The target is archaeal translation initiation factor 2 subunit beta: MANYEDLLNSAYEKVKQIDTSGERFEIPKIQGHFEGRKTILTNFFQVASHIRRDPEHFQKFILKELAASGQREGERLVLNIKVPSAKINPKIEQYVKEFVLCKECGKPDTELVKDERLTFINCLACGAKHSVRSKI

The starting nanobody, numbered sequentially rather than by an antibody scheme: EVQLVESGGGLVQAGESLRLSCAASGSLSGINNMGWYRQPPGKQREGVAAIYTDGRTIYAESVKGRFAISKANAKNTVYLQMNSLRPEDTAVYYCKVIRWLQLYWGQGTQVTVSS

Here is the predicted structure of the unmutated complex.
């Protein structure tokens, strides 16, 4: 009977240790290949998750920056043009600089939130709140 | 709509622990992250911790190493384990969810840490 409470406490201590090991933030490189006249991005939505952003917001930005149309197919983003990864990665870095990094402290520990007509970056690390453009 | 119900607040002494929980219900598709803010007496609401759908976490610097956020496998409930509590942790703690870039708040639960 006491085993359950002890097990629960041990699990909480493990979770605490994992959470305090530090969060690493690196912008993953986009991975993809061509199929016919299309580009298949195999890790696009994994990149969105890694940078902690809504996949539809991220996708809309990237498609606009590439002047491309595309659609999600399962775990892949399919672009209706041929674009090498070397041209896509700078756009991802631009998105991170504009919508992910805190304008005060530079840390990526942020949230993107819409409130009526405004969009904000809220930084948990330093507490700063900054507006960003709402229209993409 | 998303509804958030917090529990687990209370009065404790410095150095003790509390565990907050927050159950989310309603329309849950599109949740990007869940987490906690707090409002200390006489201060603005400030971020405490967040957990993303892939399990990665972020913390305010003032609570790193003392607080741990986690979620249940159902992804509808988050917990905040608050260890080594200090009087400056006294605040109303609010659960929050970001869904489709919209911020939803719970009603808040009072945590009071006496010296």
């Amino acid at each position: 009977m006491a085993n359950y409470e002890d097990l629960l406490n041990s699990a909480y201590e493990k979770v605490k240790q994992i959470d305090t090991s530090g969060e690493r933030f690196e912008i993953p490189k986009i991975q993809g290949h061509f199929e016919g006249r299309k580009t298949i991005l195999t890790n696009f939505f994994q990149v969105a998750s890694h940078i902690r952003r809504d996949p539809e917001h991220f996708q809309k930005f990237i498609l606009k920056e590439l002047a491309a149309s595309g659609q999600r197919e399962g775990e892949r983003l399919v672009l209706n043009i041929k674009v090498p990864s070397a041209k896509i990665n700078p756009k991802i870095e631009q998105y991170v600089k504009e919508f992910v990094l805190c304008k005060e402290c530079g840390k990526p520990d942020t949230e993107l939130v819409k409130d009526e007509r405004l969009t904000f970056i809220n930084c948990l690390a330093c507490g700063a709140k900054h507006s960003v453009r709402s229209k993409i | 709509e998303v509804q958030l119900v917090e529990s687990g607040g209370g009065l404790v002494q410095a150095g003790e622990s509390l565990r907050l929980s927050c159950a989310a219900s309603g329309s849950l598709s599109g949740i990007n992250n869940m987490g906690w803010y707090r409002q200390p007496p006489g201060k603005q609401r400030e971020g405490v911790a967040a957990i993303y759908t892939d399990g990665r976490t972020i913390y305010a610097e003032s609570v790193k190493g003392r607080f741990a956020i986690s979620k249940a496998n159902a992804k509808n409930t988050v917990y905040l384990q608050m260890n080594s509590l200090r009087p400056e942790d006294t605040a109303v703690y609010y659960c929050k969810v970001i869904r489709w870039l919209q911020l939803y708040w719970g009603q808040g639960t009072q945590v009071t840490v006496s010296s």

Nothing here is measured; every structure and every effect on binding is a computational prediction.

## Mutant 1: R56I

With R56I, binding to the target probably improves. The CDR2 arginine hydrogen-bonds to the backbone of target S49 and H50 and leans on H50, but it also brings a positive charge close to target R52. Isoleucine gives up those contacts and simply rests against R52. Relief from repulsion seems to outweigh the lost bonds, and R56I becomes the incumbent.

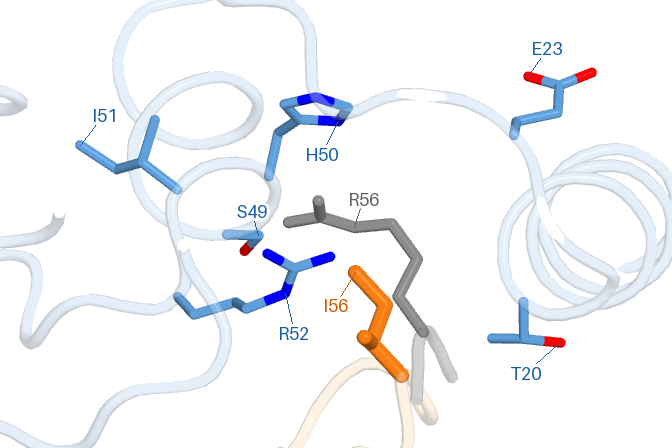
R56I beside target S49, H50 and R52, with the old side chain gray, the new one orange and the target's residues blue. In every panel, a dashed line is a polar contact in that particular model; the description keeps to bonds found in a majority of the models.

## Mutant 2: N32S

N32S gives a predicted loss of affinity. In CDR1, N32 only grazes target R52, R53 and D54, and the shorter serine makes no lasting contact at all. Binder L101 also comes away from target H57. Even a marginal contact may help seat the loops, so we keep the asparagine.

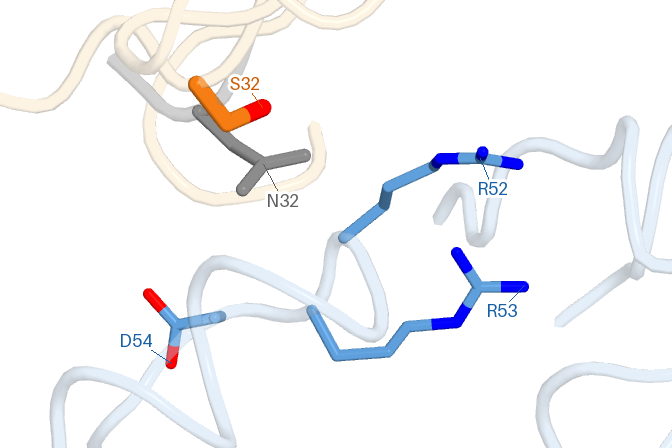
N32S with target R52, R53 and D54.

## Mutant 3: I98Y

Against the incumbent, I98Y is predicted to make a poorer binder. This CDR3 isoleucine lies across E111 and V113 on a target strand. Tyrosine keeps both contacts, reaches L112 and hydrogen-bonds to its backbone, but the whole pose shifts.

Binder N33 gains a hydrogen bond to target E111, Y37 meets target L124, and binder D54 forms a salt bridge with target R52. Meanwhile binder Y52 loses its bond to the target's T110 backbone, I56 leaves target R52, and L101 leaves target H57. The ring is probably too bulky to fit without disturbing the rest.

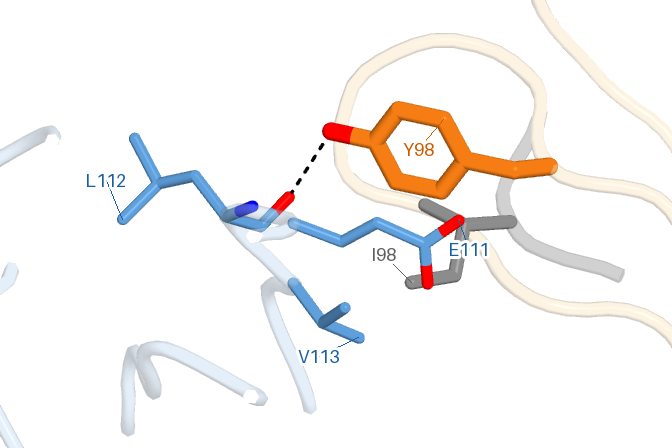
I98Y with target E111, L112 and V113.

## Mutant 4: Y52L

For Y52L, the computed verdict is a loss. The CDR2 tyrosine lies against target R52 and hydrogen-bonds to the backbone of target T110. Leucine still touches the arginine but cannot make the bond. It also lacks an aromatic face, generally a good partner for arginine, and either deficit could matter.

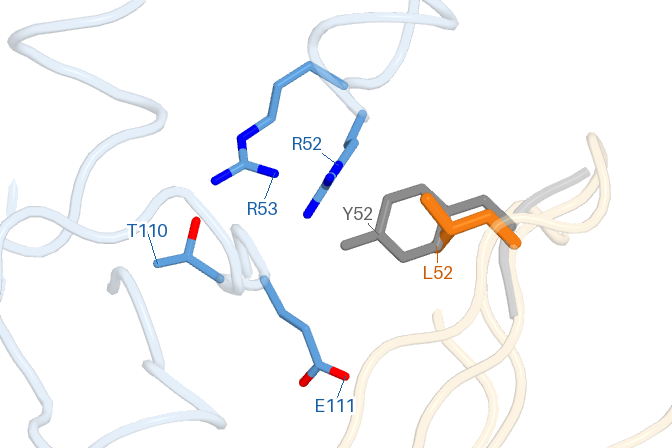
Y52L with target R52, R53, T110 and E111.

## Mutant 5: I56R/I58M

The I56R/I58M form is predicted to perform worse than the incumbent. Arginine recovers its contacts with target S49 and H50, along with the charge clash at R52. Nearby in CDR2, I58 touches target D109 and L124, whereas methionine keeps D109 and trades L124 for R52. The binder's T57 backbone gains a hydrogen bond to target R52, but Y52 loses its bond to target T110. Since arginine has already fared worse than isoleucine at 56, we cannot blame the methionine separately.

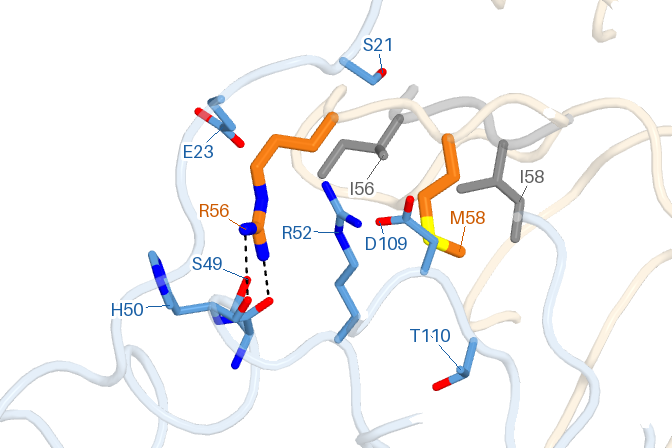
I56R/I58M with target S49, H50, R52, D109 and T110.

## Mutant 6: G30D

Were the binder to take on G30D, we would expect a large loss of binding. Neither residue at this CDR1 position has a stable contact with the target, so the contacts offer no explanation. Glycine may permit a loop conformation that aspartate disfavors, but that is conjecture.

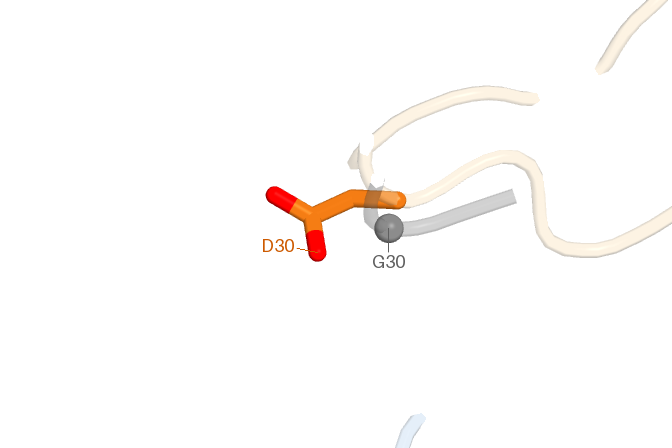
G30D, with no target residue near enough to draw.

## Mutant 7: W100D/Q102D

For the W100D/Q102D mutant, binding probably deteriorates. In CDR3, W100 rests against target E56, and replacing it with aspartate puts a negative charge near target D54 and E56. Position 102 just brushes target K114 before and after, so no salt bridge compensates, and binder L103 loses target V113. Repulsion and lost packing are plausible causes, though the two edits are not separated.

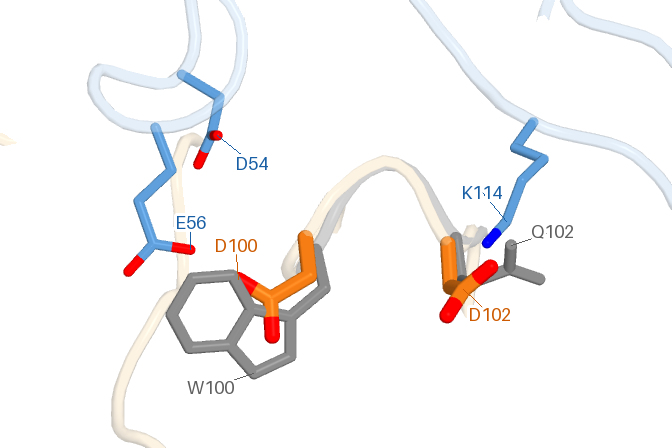
W100D/Q102D with target D54, E56 and K114.

## Mutant 8: I56Q

I56Q brings a large predicted gain in affinity. Where isoleucine only lies against target R52, glutamine keeps that contact, adds a hydrogen bond to it, and restores the bonds to the target's S49 and H50 backbone. A neutral amide can both donate and accept, so it appears to offer the original arginine's bonding without its repulsion. The incumbent now carries Q56.

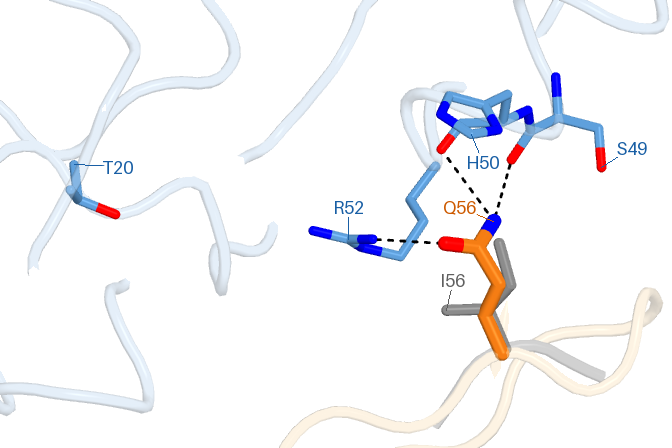
I56Q with target S49, H50 and R52.

## Mutant 9: N33D/Y59L

N33D/Y59L is predicted to leave the binder weaker than the incumbent. N33, in CDR1, sits at the edge of target E111, so aspartate there brings two carboxylates together. Y59, in CDR2, skims target L124 and A125, and leucine loses even that. Repulsion is an obvious suspect, but either edit could contribute.

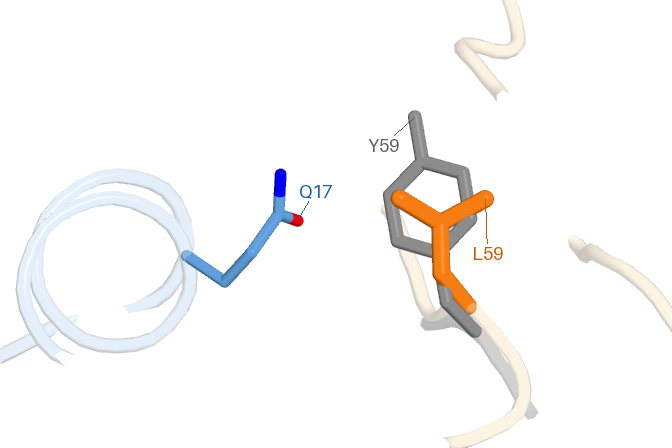
Y59L near target Q17, with the old binder laid onto the new pose.

## Mutant 10: Y52Q

The prediction for Y52Q is a loss. Like leucine, glutamine stays against target R52 without reproducing the tyrosine's bond to the T110 backbone. Binder N33 picks up a hydrogen bond to target E111, but Q56 loses its bond to the target's H50 backbone. A polar side chain, it seems, cannot replace the tyrosine either.

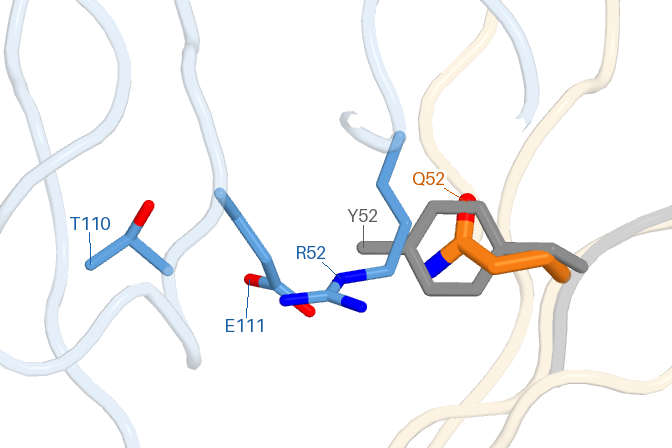
Y52Q with target R52, T110 and E111.

## Mutant 11: N33R

In the model, the N33R form performs far worse than the incumbent. Arginine might look a natural partner for target E111, which N33 only just reaches, yet the complex no longer settles into a reliable pose. That leaves no contacts to interpret. Perhaps there is too little room, with binder Y37 already hydrogen-bonded to E111 and K96 salt-bridged to it.

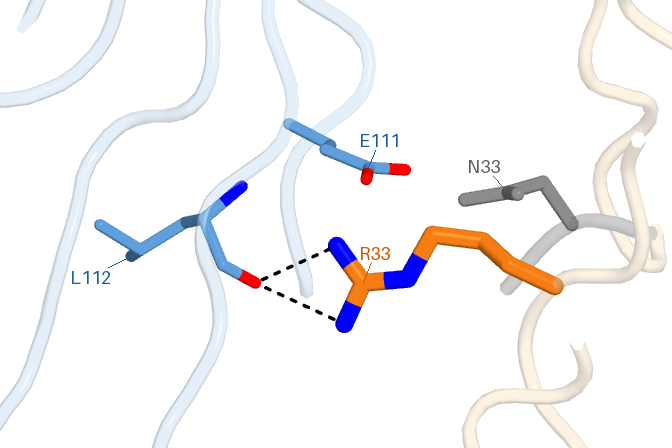
N33R with target E111 and L112.

## Mutant 12: N32L/L103M

Were the binder to adopt N32L/L103M, the expected result would be better binding. Leucine turns the glancing CDR1 contacts of N32 into real packing against target R53, whose long side chain offers some nonpolar surface. In CDR3, methionine covers target V113 as leucine did. Binder N33 gains a hydrogen bond to target E111, while Y52 loses its bond to target T110. The R53 contact is an attractive explanation, but neither edit is tested alone. Both join Q56 in the incumbent.

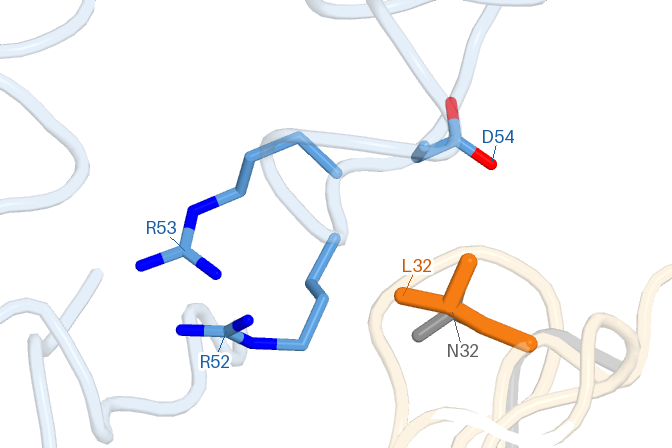
N32L with target R52, R53 and D54.

## Mutant 13: Y59F

With Y59F, binding probably stays about the same. Both rings make only fleeting contact with target L124 and A125, so the hydroxyl appears to contribute little. With no clear gain, the incumbent keeps Y59.

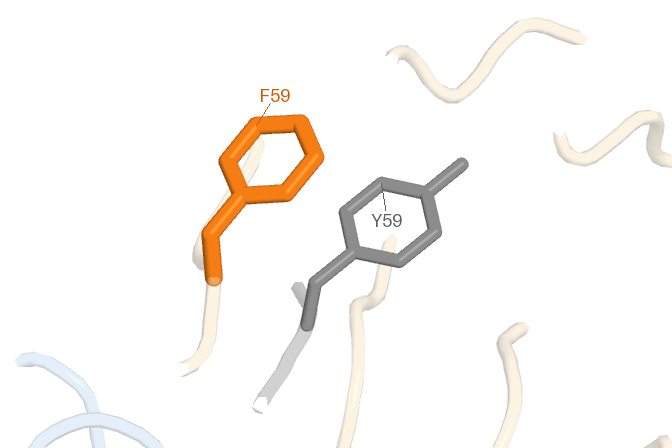
Y59F, with no target residue within drawing range.

## Mutant 14: Q56Y

Q56Y yields a predicted drop in affinity. Tyrosine still lies against target R52 but makes none of the glutamine's hydrogen bonds to target S49, H50 or R52. Binder D54 swaps its bond to target S49 for a salt bridge with R52, I58 loses its contact with that arginine, and E61 loses a main-chain bond to target A125. Packing alone at 56 seems a poor substitute for the amide's network.

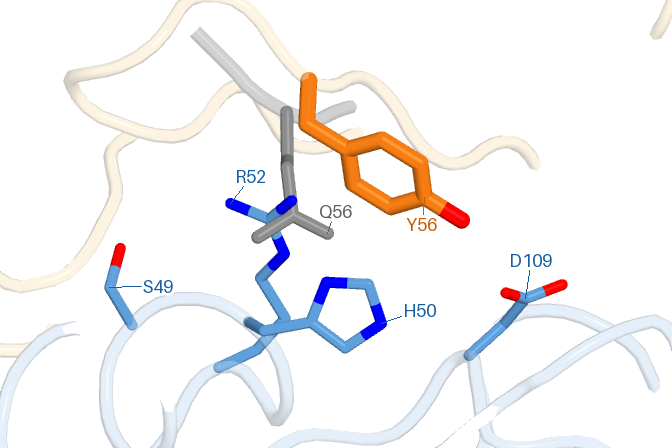
Q56Y with target S49, H50, R52 and D109.

## Mutant 15: Q56R

Against the incumbent, Q56R is predicted to give a poorer binder. The original arginine again bonds to the target's S49 and H50 backbone and leans on H50, but a charge clash replaces the hydrogen bond to target R52. Binder Y52 regains its bond to target T110, while I58 comes off R52. Because both residues satisfy the S49 and H50 backbone, the difference probably lies in how they meet R52.

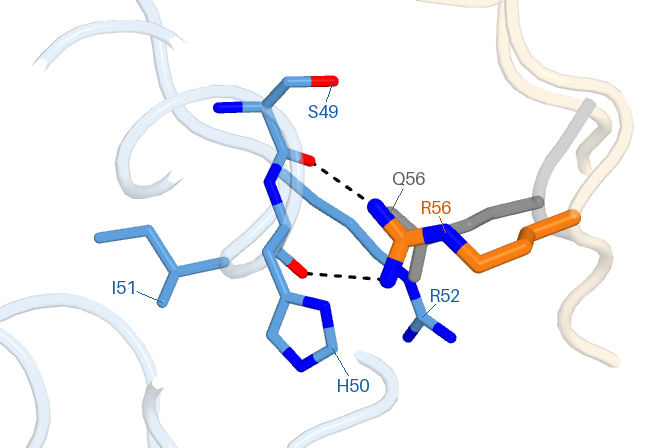
Q56R with target S49, H50, I51 and R52.

## Mutant 16: Y52Q

For Y52Q, now on the N32L/L103M background, the computed verdict is a large loss. Tyrosine and glutamine both touch target R52, and binder L32 slides from target R53 to D54. The incumbent's tyrosine already lacks the bond to target T110, so losing that bond cannot be the explanation. This points to the ring itself, which may also help keep L32 in place.

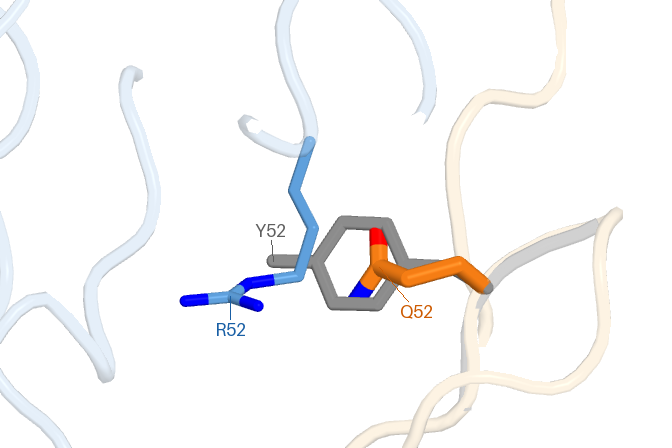
Y52Q beside target R52, with the old binder superposed on the new pose.

## Mutant 17: Y52R

The Y52R form is predicted to perform far worse than the incumbent. The tyrosine's contact with target R52 gives way to a complex with no dependable pose. Removing the ring and setting one arginine against another is a likely cause, though there are no trustworthy contacts to confirm it.

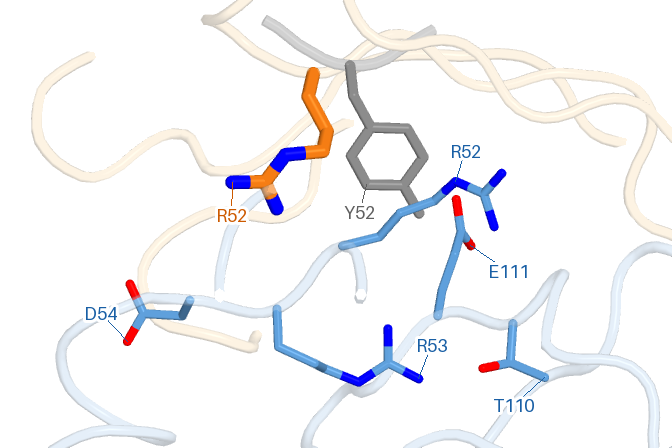
Y52R with target R52, R53, D54, T110 and E111.

## What the predictions favor

The best design carries N32L/R56Q/L103M. It is predicted to bind far better than the starting nanobody, with a confidently modelled interface.

Its sequence is: EVQLVESGGGLVQAGESLRLSCAASGSLSGILNMGWYRQPPGKQREGVAAIYTDGQTIYAESVKGRFAISKANAKNTVYLQMNSLRPEDTAVYYCKVIRWLQMYWGQGTQVTVSS

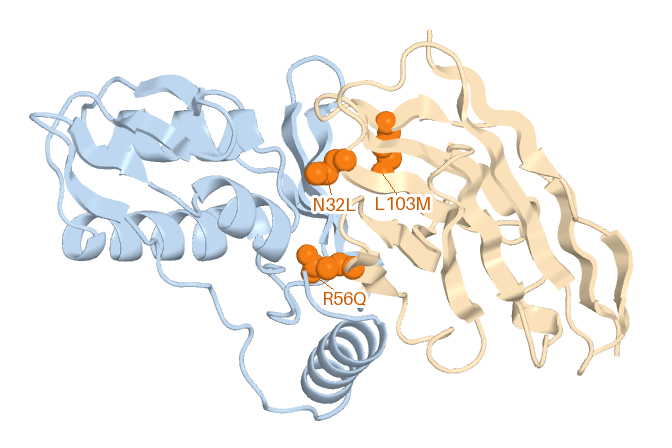
The final complex, with the target pale blue, the binder pale orange and the side chains that differ from the start as orange spheres.

Around target R52, the predictions favor neutral partners: an aromatic ring at binder 52, and at 56 a glutamine that bonds to both the arginine and the target's S49 and H50 backbone. Binder D54 also bonds to target S49, and I58 spans target R52, D109 and L124. Leucine at 32 covers target R53, although its benefit is seen only together with M103.

Along the target strand, E111 takes hydrogen bonds from binder N33 and Y37 and a salt bridge from K96. Aliphatic side chains at binder 98 and 103 cover target V113, while L101 contacts target D54, H57, L112 and K114 and bonds main chain to main chain with K114. Framework E61 pairs with target K107. Of these, Y37, E61, K96 and L101 are never varied, so their importance is inferred from contacts alone.

The predictions disfavor arginine at binder 33, 52 or 56, tyrosine at 56 or 98, serine at 32, and aspartate in place of G30. Aspartates facing target D54, E56 or E111 also look unwise, though that evidence comes from paired edits. Extra contacts are not enough here; the favored side chains fit the existing pose without bringing like charges together.